The site on this glycosyltransferase family 2 protein from Gammaproteobacteria poses a problem of fit: a binder must cover a mostly helical surface of aromatic and aliphatic side chains while accommodating the arginines and lysine among them. The starting design is an 89-residue helical minibinder. All structures and binding outcomes here are computed, and none comes from measurement.

Target sequence: MTEEVVTSSAQNHFARYSHIESELIIDGCQPNLLPDLSVMIPTFRRPHLLKEAIESVVNQTAHGINVEIVIVDNDAGKNSTELSTLIESFFPNNVRLFRNKENIGMFGNWNRCIELARAPKLTILNDDDLLHPDFIRSVYEPDMKGMRVVTHKTFSTLTDCIWSEVKYDIKFTPLSLADFFIGNPVLGCLGMVMNKRCALSIGGYNPELWPTADYDFTYRYFTKYGLYKTNSCLSAYRWAENESLKVETLAGFLENDYKFRIKLVAEIMGNRNRSLLLSWLCNALAVYSAFTYKTVNSNFDVENSLQRASIQTNGLLWLKNSIVRKVFGRIYPAFVGLIFNFNKGLQ

Starting binder sequence: STFLESFIELAMEMDPEERSLIFYAFMSVAAERFGEDDDDALMDFLESDSADAVREFEASFDRSSGSDDPSYRLLRRVLERILRRFESR

Co-folded model of the target and the binder:
């Protein structure tokens, strides 16, 4: 029996909040600007962090690329003089400020960023993250539909974010199904340039899949248009201990990653023994993750989380041993890559 | 074929319980032989087709006190099949 990768009809997640308007508050763009790239910055009550994010865009070394910067404020109903003053301080850069009439959540606001972009290409930069000065020059490609994604570093404060020089000869390598089985190849929306029409055509981010709506969106984009990644570090993620370490967030990652992998295995055509081995790995990777999450948050309940997600743990609890688990973590990507391409290795 | 390719081919023929046993045993021996810090050596071994490298890996068993464990016996049989493939080329 052969199975294709099933591309369901795109659900239109943009419709979820279509009844909630985004009001244009400030339009600092030149009247006849035809932007090549929209840098979309969702924000919520963080003007000091937002300032740093905008500065990282203003300081880009790109030449001949018309850039607009669009801030989409999710803090409905508040007239923020501080935010307005901040945005005006970036004139005469091409900046626009929108405010949502209601808070539409993180993924809702990422979808609104896609809708409000005027350029054919866009990148979403969270208000607490940074882009390398050479990001736009390195990543922008006007004719390509596929998503281009960079590697990130982590930082705590602006002075901790020290950039290395980036070679002009940056190589982007296409991702494969194996890469998506290994894990989520992106970090939210950070460091990626996408085609607006392509993002619209696949229906945007699905907020019901929190906390892994990024994994789902990026996979759907990948299956239709491709995804290309570089090892060059061109973005920076601000580490915030409290948000990513909550027990409910970790439980959501565990369950949704497992369900995604199981779905991916079911979509793969071919050898029954390969499918059974990958199904075993779905459970092994879930157990691996659960014990890792326990080290991140001591309140994380491994047994209950695995049970609630219906993850089969028989013969897998040896992953509790931290040294064995670390070895497993280093080598499982190679196992997955080989298993996905097994028939190629035999030819 | 590399060690990794041969190992996966054999794992594909096993039932889920046998898979858990050989992966456990392999990870335990690899942790002991390569430790946490020698990623290059571990990856070089996995990508190798050297019979000597497999023999050296198997010798790490003898240092492990679990050599009579069913998982380690199963792993030994797997390593010996891989050795025969490498030596027959």
């Amino acid at each position: 029996m052969t199975e294709e990768v099933v591309t369901s009809s795109a659900q239109n997640h943009f419709a979820r909040y279509s009844h909630i308007e985004s009001e244009l508050i400030i339009d600092g763009c030149q009247p006849n600007l035809l932007p090549d790239l929209s840098v979309m910055i969702p924000t919520f009550r963080r003007p000091h962090l937002l300032k740093e994010a905008i500065e990282s865009v203003v300081n880009q070394t790109a030449h001949g690329i018309n850039v607009e910067i669009v801030i989409v404020d999710n803090d409905a109903g508040k007239n923020s003089t501080e935010l307005s003053t901040l945005i005006e301080s970036f004139f005469p850069n091409n900046v626009r400020l929108f405010r949502n009439k209601e808070n539409i959540g993180m993924f809702g606001n990422w979808n609104r960023c896609i809708e409000l972009a005027r350029a054919p290409k866009l990148t979403i930069l969270n208000d607490d993250d940074l882009l390398h000065p050479d990001f736009i020059r390195s990543v922008y490609e006007p004719d390509m539909k596929g998503m281009r994604v960079v590697t990130h570093k982590t930082f705590s404060t602006l002075t901790d974010c020290i950039w290395s020089e980036v070679k002009y000869d940056i190589k982007f390598t296409p991702l494969s199904l194996a890469d998506f089985f290994i894990g989520n190849p992106v970090l939210g929306c950070l460091g990626m340039v996408m085609n607006k029409r392509c993002a619209l055509s696949i229906g945007g981010y699905n907020p019901e899949l929190w906390p892994t709506a990024d994994y789902d969106f990026t996979y759907r984009y990948f299956t239709k248009y491709g995804l290309y990644k570089t090892n060059s570090c061109l973005s920076a993620y601000r580490w915030a201990e409290n948000e990513s370490l909550k027990v409910e967030t970790l439980a959501g990652f565990l369950e949704n990653d497992y369900k995604f992998r199981i779905k991916l295995v079911a979509e793969i055509m071919g050898n029954r023994n390969r499918s059974l081995l990958l199904s075993w790995l779905c459970n092994a990777l879930a157990v691996y993750s659960a014990f890792t999450y326990k080290t991140v948050n001591s309140n994380f309940d491994v047994e209950n989380s695995l049970q609630r997600a219906s993850i089969q743990t028989n013969g897998l609890l040896w992953l509790k041993n931290s040294i064995v688990r670390k070895v497993f973590g280093r080598i499982y990507p190679a196992f997955v890559g080989l298993i996905f391409n097994f028939n190629k290795g035999l030819q | 074929s590399t060690f990794l390719e041969s190992f996966i081919e054999l794992a594909m023929e096993m039932d889920p319980e046998e898979r858990s046993l050989i992966f456990y045993a392999f990870m335990s021996v690899a942790a002991e032989r390569f430790g946490e810090d020698d990623d290059d050596a571990l990856m070089d071994f996995l990508e190798s087709d050297s019979a000597d490298a497999v023999r050296e890996f198997e010798a790490s068993f003898d240092r492990s006190s679990g050599s009579d464990d069913p998982s380690y016996r199963l792993l030994r049989r797997v390593l010996e099949r891989i050795l025969r493939r490498f030596e027959s080329r």

Residues numbered up to 89 belong to the binder, and those above 270 to the target. Each step is compared with the baseline, the best design up to that point.

If R19T is tested, it should come out ahead of the baseline. Arg19, in the binder's second helix, lies against the target's Leu276, Leu277 and Trp280. Threonine keeps only Trp280, while binder Met12 gains a backbone hydrogen bond to Asn273 and contact with Ile339. Removing a long, charged side chain from this nonpolar patch may let the neighboring helix settle closer. R19T enters the baseline.

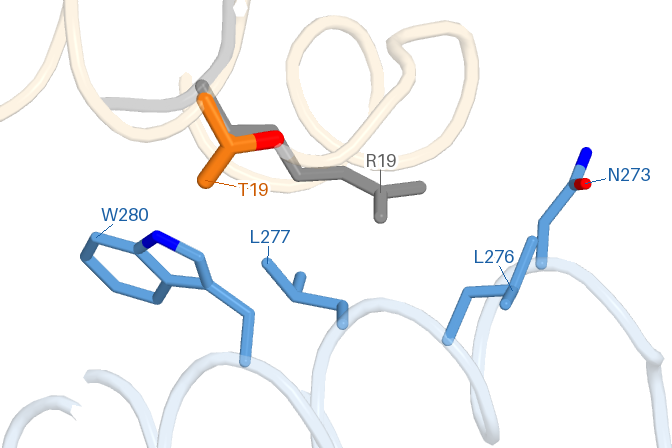
R19T beside target Asn273, Leu276, Leu277 and Trp280, with the old side chain gray, the new one orange and target residues blue. Throughout, dashed lines are the polar contacts of just the one model drawn; the text follows the consensus of the predictions, so the two can differ.

The Y24T+R89A variant shows greatly reduced predicted binding. Thr24 still meets Trp318, but offers less surface than an aromatic ring, and Ala89 gives up the terminal arginine's hydrogen bond to Gln347. Despite gains elsewhere, the second helix loses contacts from Thr19 to Trp280, Ser20 to Gly315 and Phe23 to Trp318. Either mutation could be responsible, and both are discarded.

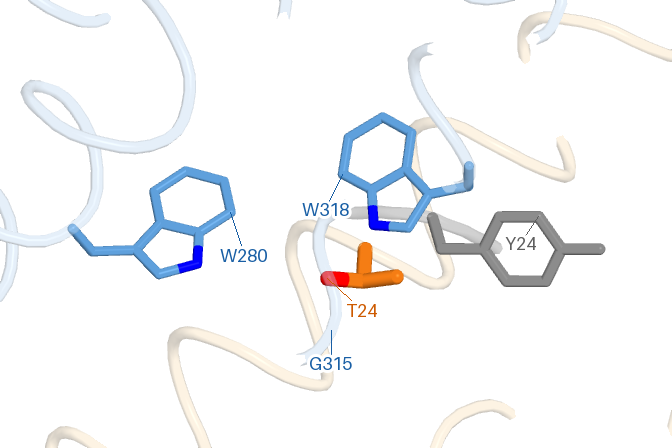
Y24T with target Trp280, Gly315 and Trp318.

F23M may render the binder more potent than the baseline, according to the prediction. Methionine occupies the same aromatic cluster as phenylalanine, touching Trp280, Trp318 and Phe335, and binder Ile8 gains contact with Leu338. The unchanged partners do little to explain the improvement, although a flexible thioether may fit among the rings more easily. F23M is carried forward.

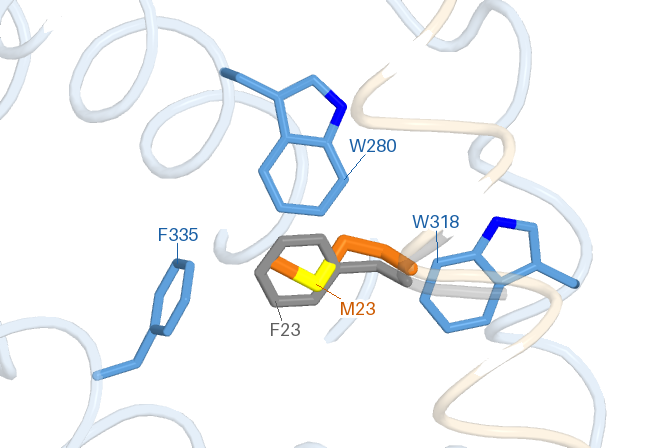
F23M among target Trp280, Trp318 and Phe335.

Once P16E is introduced, the modelled interaction weakens sharply. Pro16, near the start of the second helix, rests on Leu276, whereas glutamate only grazes Trp280. Ser20 also loses Gly315, and Glu36 loses its salt bridge to Lys326. Proline probably supplies both a nonpolar contact and a backbone constraint that glutamate cannot replace, so it stays.

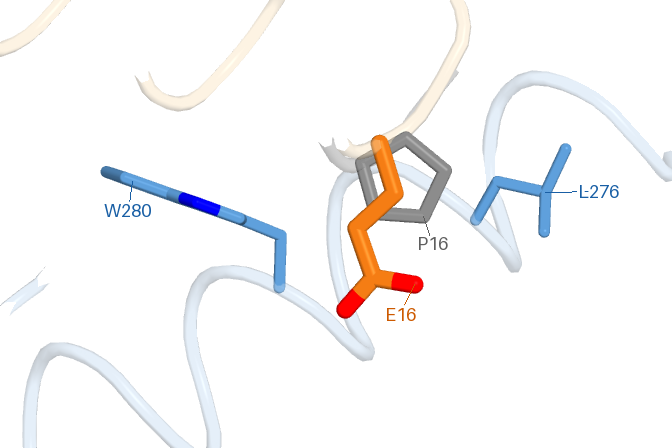
P16E near target Leu276 and Trp280.

The binder is next altered by S20H+L42D, and its predicted grip is greatly loosened. His20 lies against Trp280 but lacks serine's hydrogen bond to it and the contact with Gly315. In the third helix, Asp42 abandons leucine's packing against Ile331, and Leu4, Met23 and Met27 also lose contacts. A lost hydrogen bond and a charge facing a hydrophobic residue are both plausible causes. Neither mutation is kept.

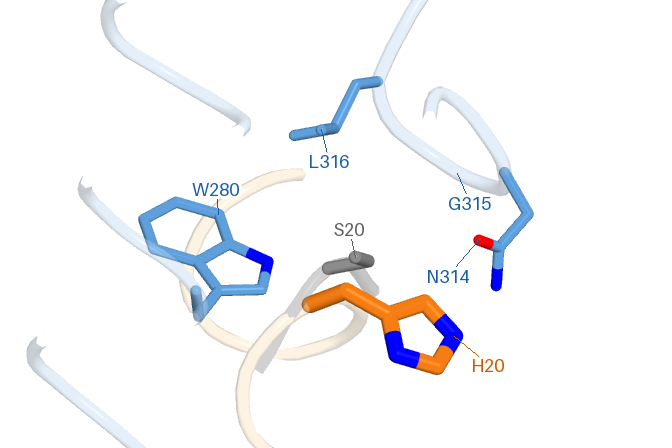
S20H with target Trp280, Asn314, Gly315 and Leu316.

If I8T+S20N is tested, it should outperform the baseline. Thr8, in the first helix, preserves isoleucine's contacts with Phe335 and Leu338. Asn20 keeps the hydrogen bond to Trp280 and trades contact with Gly315 for a hydrogen bond to the Asn314 backbone. Phe7 loses Phe335, and the Glu36 salt bridge to Lys326 disappears. An amide can both donate and accept hydrogen bonds, which may suit this junction of helix and loop, but neither mutation is assessed alone. Both join the baseline.

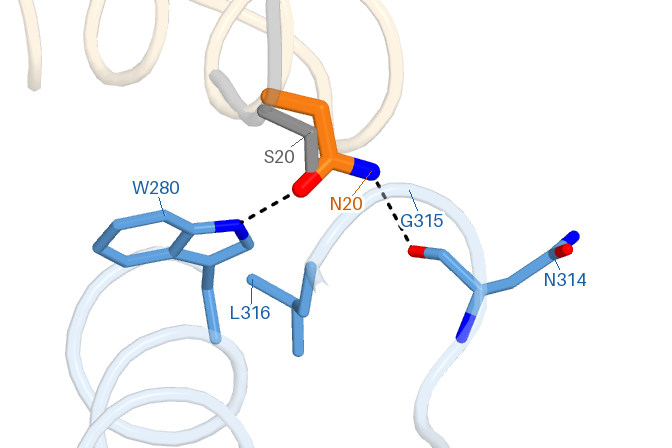
S20N with target Trp280, Asn314, Gly315 and Leu316.

The S28V+D39L variant shows essentially unchanged predicted binding. Ser28 has no stable partner, and valine only brushes Val324. Leu39, in the third helix, gives up aspartate's salt bridge to Arg330 but lies against that residue and Val327. Meanwhile Asp40 pairs with Arg330 and Glu36 pairs again with Lys326, which may compensate. The baseline stands.

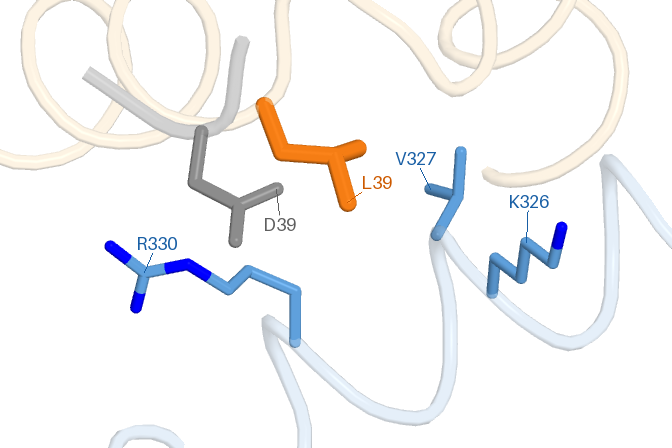
D39L near target Lys326, Val327 and Arg330.

Y24F is expected to leave the binder about as potent as the baseline. Phenylalanine meets Trp318 as tyrosine does, so the hydroxyl appears dispensable. Together with the earlier threonine variant, this is consistent with a preference for a ring, although that variant also carried R89A. Tyr24 remains.

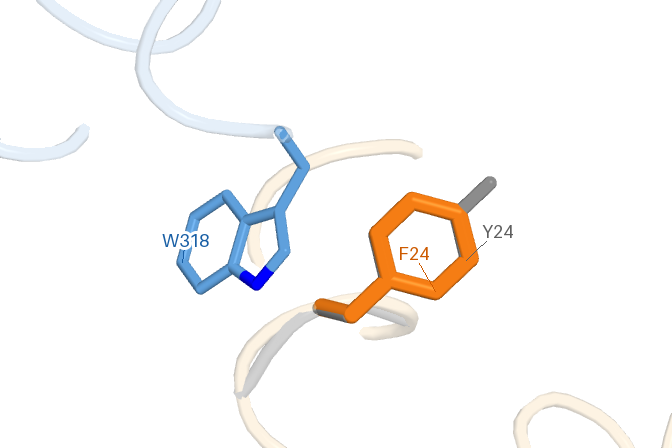
Y24F against target Trp318.

Once A11Y is introduced, the computed interaction weakens. Ala11, in the first helix, touches Phe335, and tyrosine reaches Leu277 as well. However, Met12 loses Arg274 and Thr19 loses Trp280, suggesting that the bulky ring displaces its neighbors. The mutation is dropped.

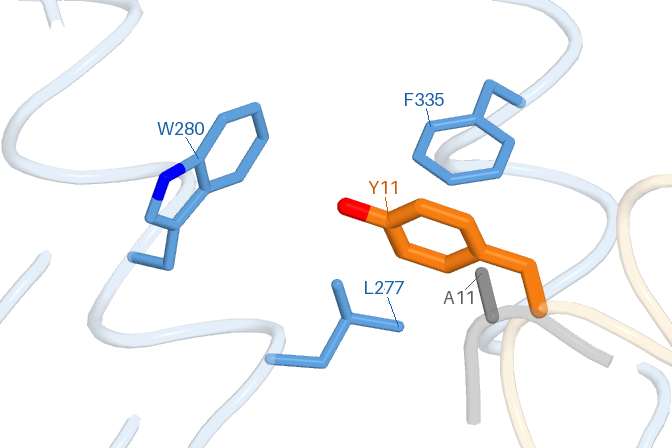
A11Y with target Leu277, Trp280 and Phe335.

The binder is altered by D39E, and its predicted grip stays much as it was. Glutamate reproduces both the packing and the salt bridge with Arg330, whose flexible side chain can presumably accommodate the longer acid. Asp39 is retained.

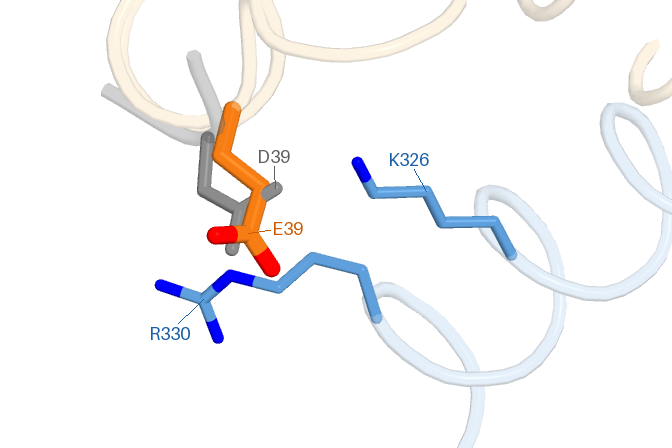
D39E near target Lys326 and Arg330.

If A11P+E36Y is tested, it should fall behind the baseline. Pro11 loses alanine's contact with Phe335, and Met23 separates from Trp318. In the binder's loop, Tyr36 packs against Ile323, which glutamate only skims. Proline may distort the first helix because it lacks a backbone hydrogen-bond donor, but the two effects cannot be separated. Neither mutation is adopted.

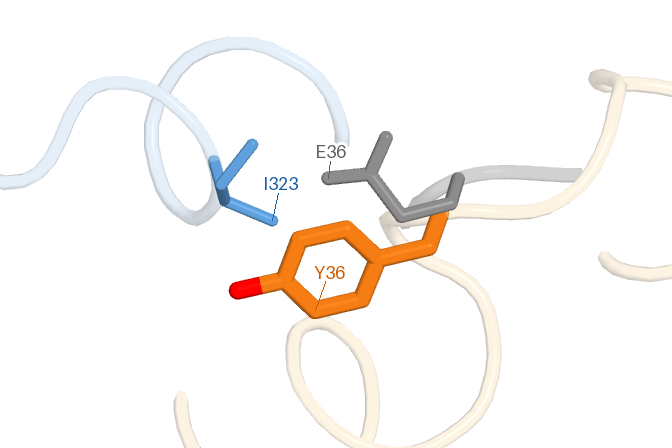
E36Y beside target Ile323.

The E9Q variant shows about the same modelled binding as the baseline. Glu9, in the first helix, lies against Phe342, while glutamine makes only a glancing contact with Leu346. Neither the charge nor that packing seems essential, and Glu9 stays.

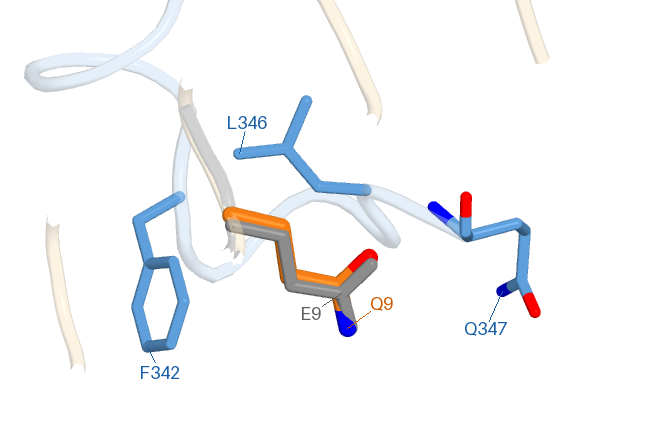
E9Q near target Phe342, Leu346 and Gln347.

D37N is predicted to leave the binder's potency roughly equal to the baseline's. Aspartate and asparagine alike hardly reach Lys326 from this loop position, so removing the charge probably costs little. The baseline is unchanged.

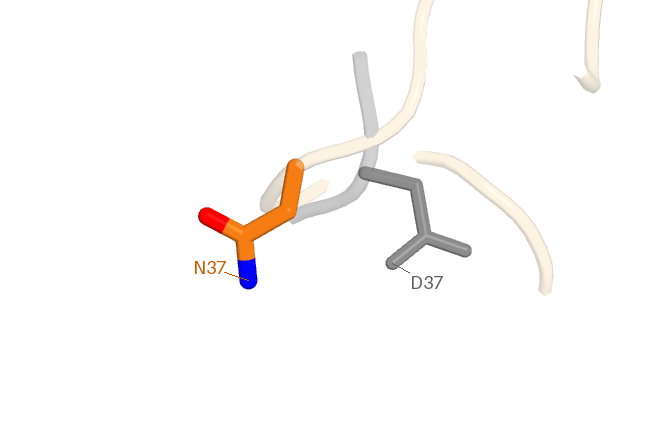
D37N, with no target residue close enough to be drawn.

Once A11S is introduced, the predicted interaction persists almost unaltered. Serine keeps Phe335 and adds Leu277 without the neighboring losses seen with tyrosine. The three substitutions at position 11 suggest a need for a small residue that a helix can accommodate. Ala11 is retained.

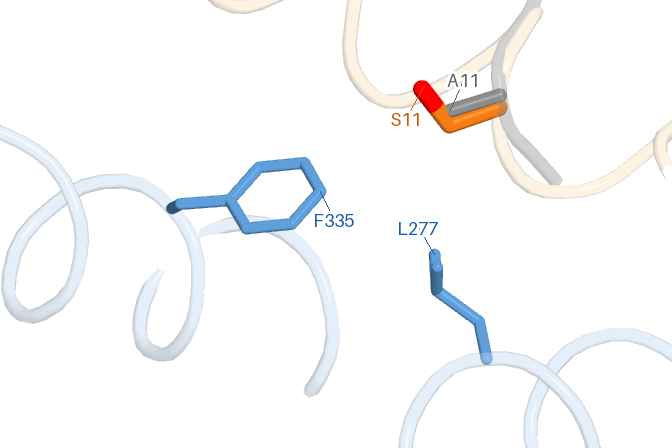
A11S with target Leu277 and Phe335.

The best design overall carries I8T+R19T+S20N+F23M. It is predicted to bind far better than the starting design, and its interface is modelled with confidence.

Final binder sequence: STFLESFTELAMEMDPEETNLIMYAFMSVAAERFGEDDDDALMDFLESDSADAVREFEASFDRSSGSDDPSYRLLRRVLERILRRFESR

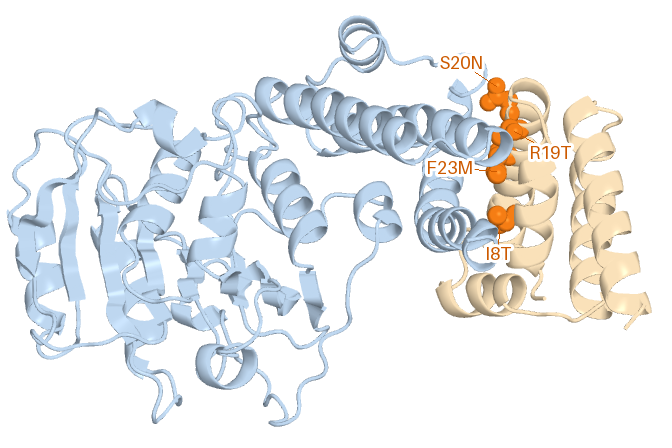
The final complex, with the target pale blue, the binder pale orange and side chains that differ from the start as orange spheres.

For this target, the predictions favor a largely nonpolar face spread across three binder helices. In the first, Leu4, Thr8, a small residue at 11 and Met12 cover the surface from Leu277 to Phe335, Leu338 and Phe342. In the second, they favor proline at 16, threonine over arginine at 19, methionine within the aromatic cluster at 23, and tyrosine or phenylalanine against Trp318 at 24. Asn20, favored in combination with Thr8, supplies hydrogen bonds to Trp280 and the Asn314 backbone. Phe26, Met27, Leu42 and Leu46 surround Ile331, although only position 42 among these is varied. Either acid at 39 pairs with Arg330, though that particular pairing appears replaceable, and the charges at 9 and 37 matter little.

The predictions disfavor a bulky ring at 11 and glutamate at 16. On the less certain evidence of paired mutations, they also argue against proline at 11, histidine at 20, threonine at 24 and aspartate at 42.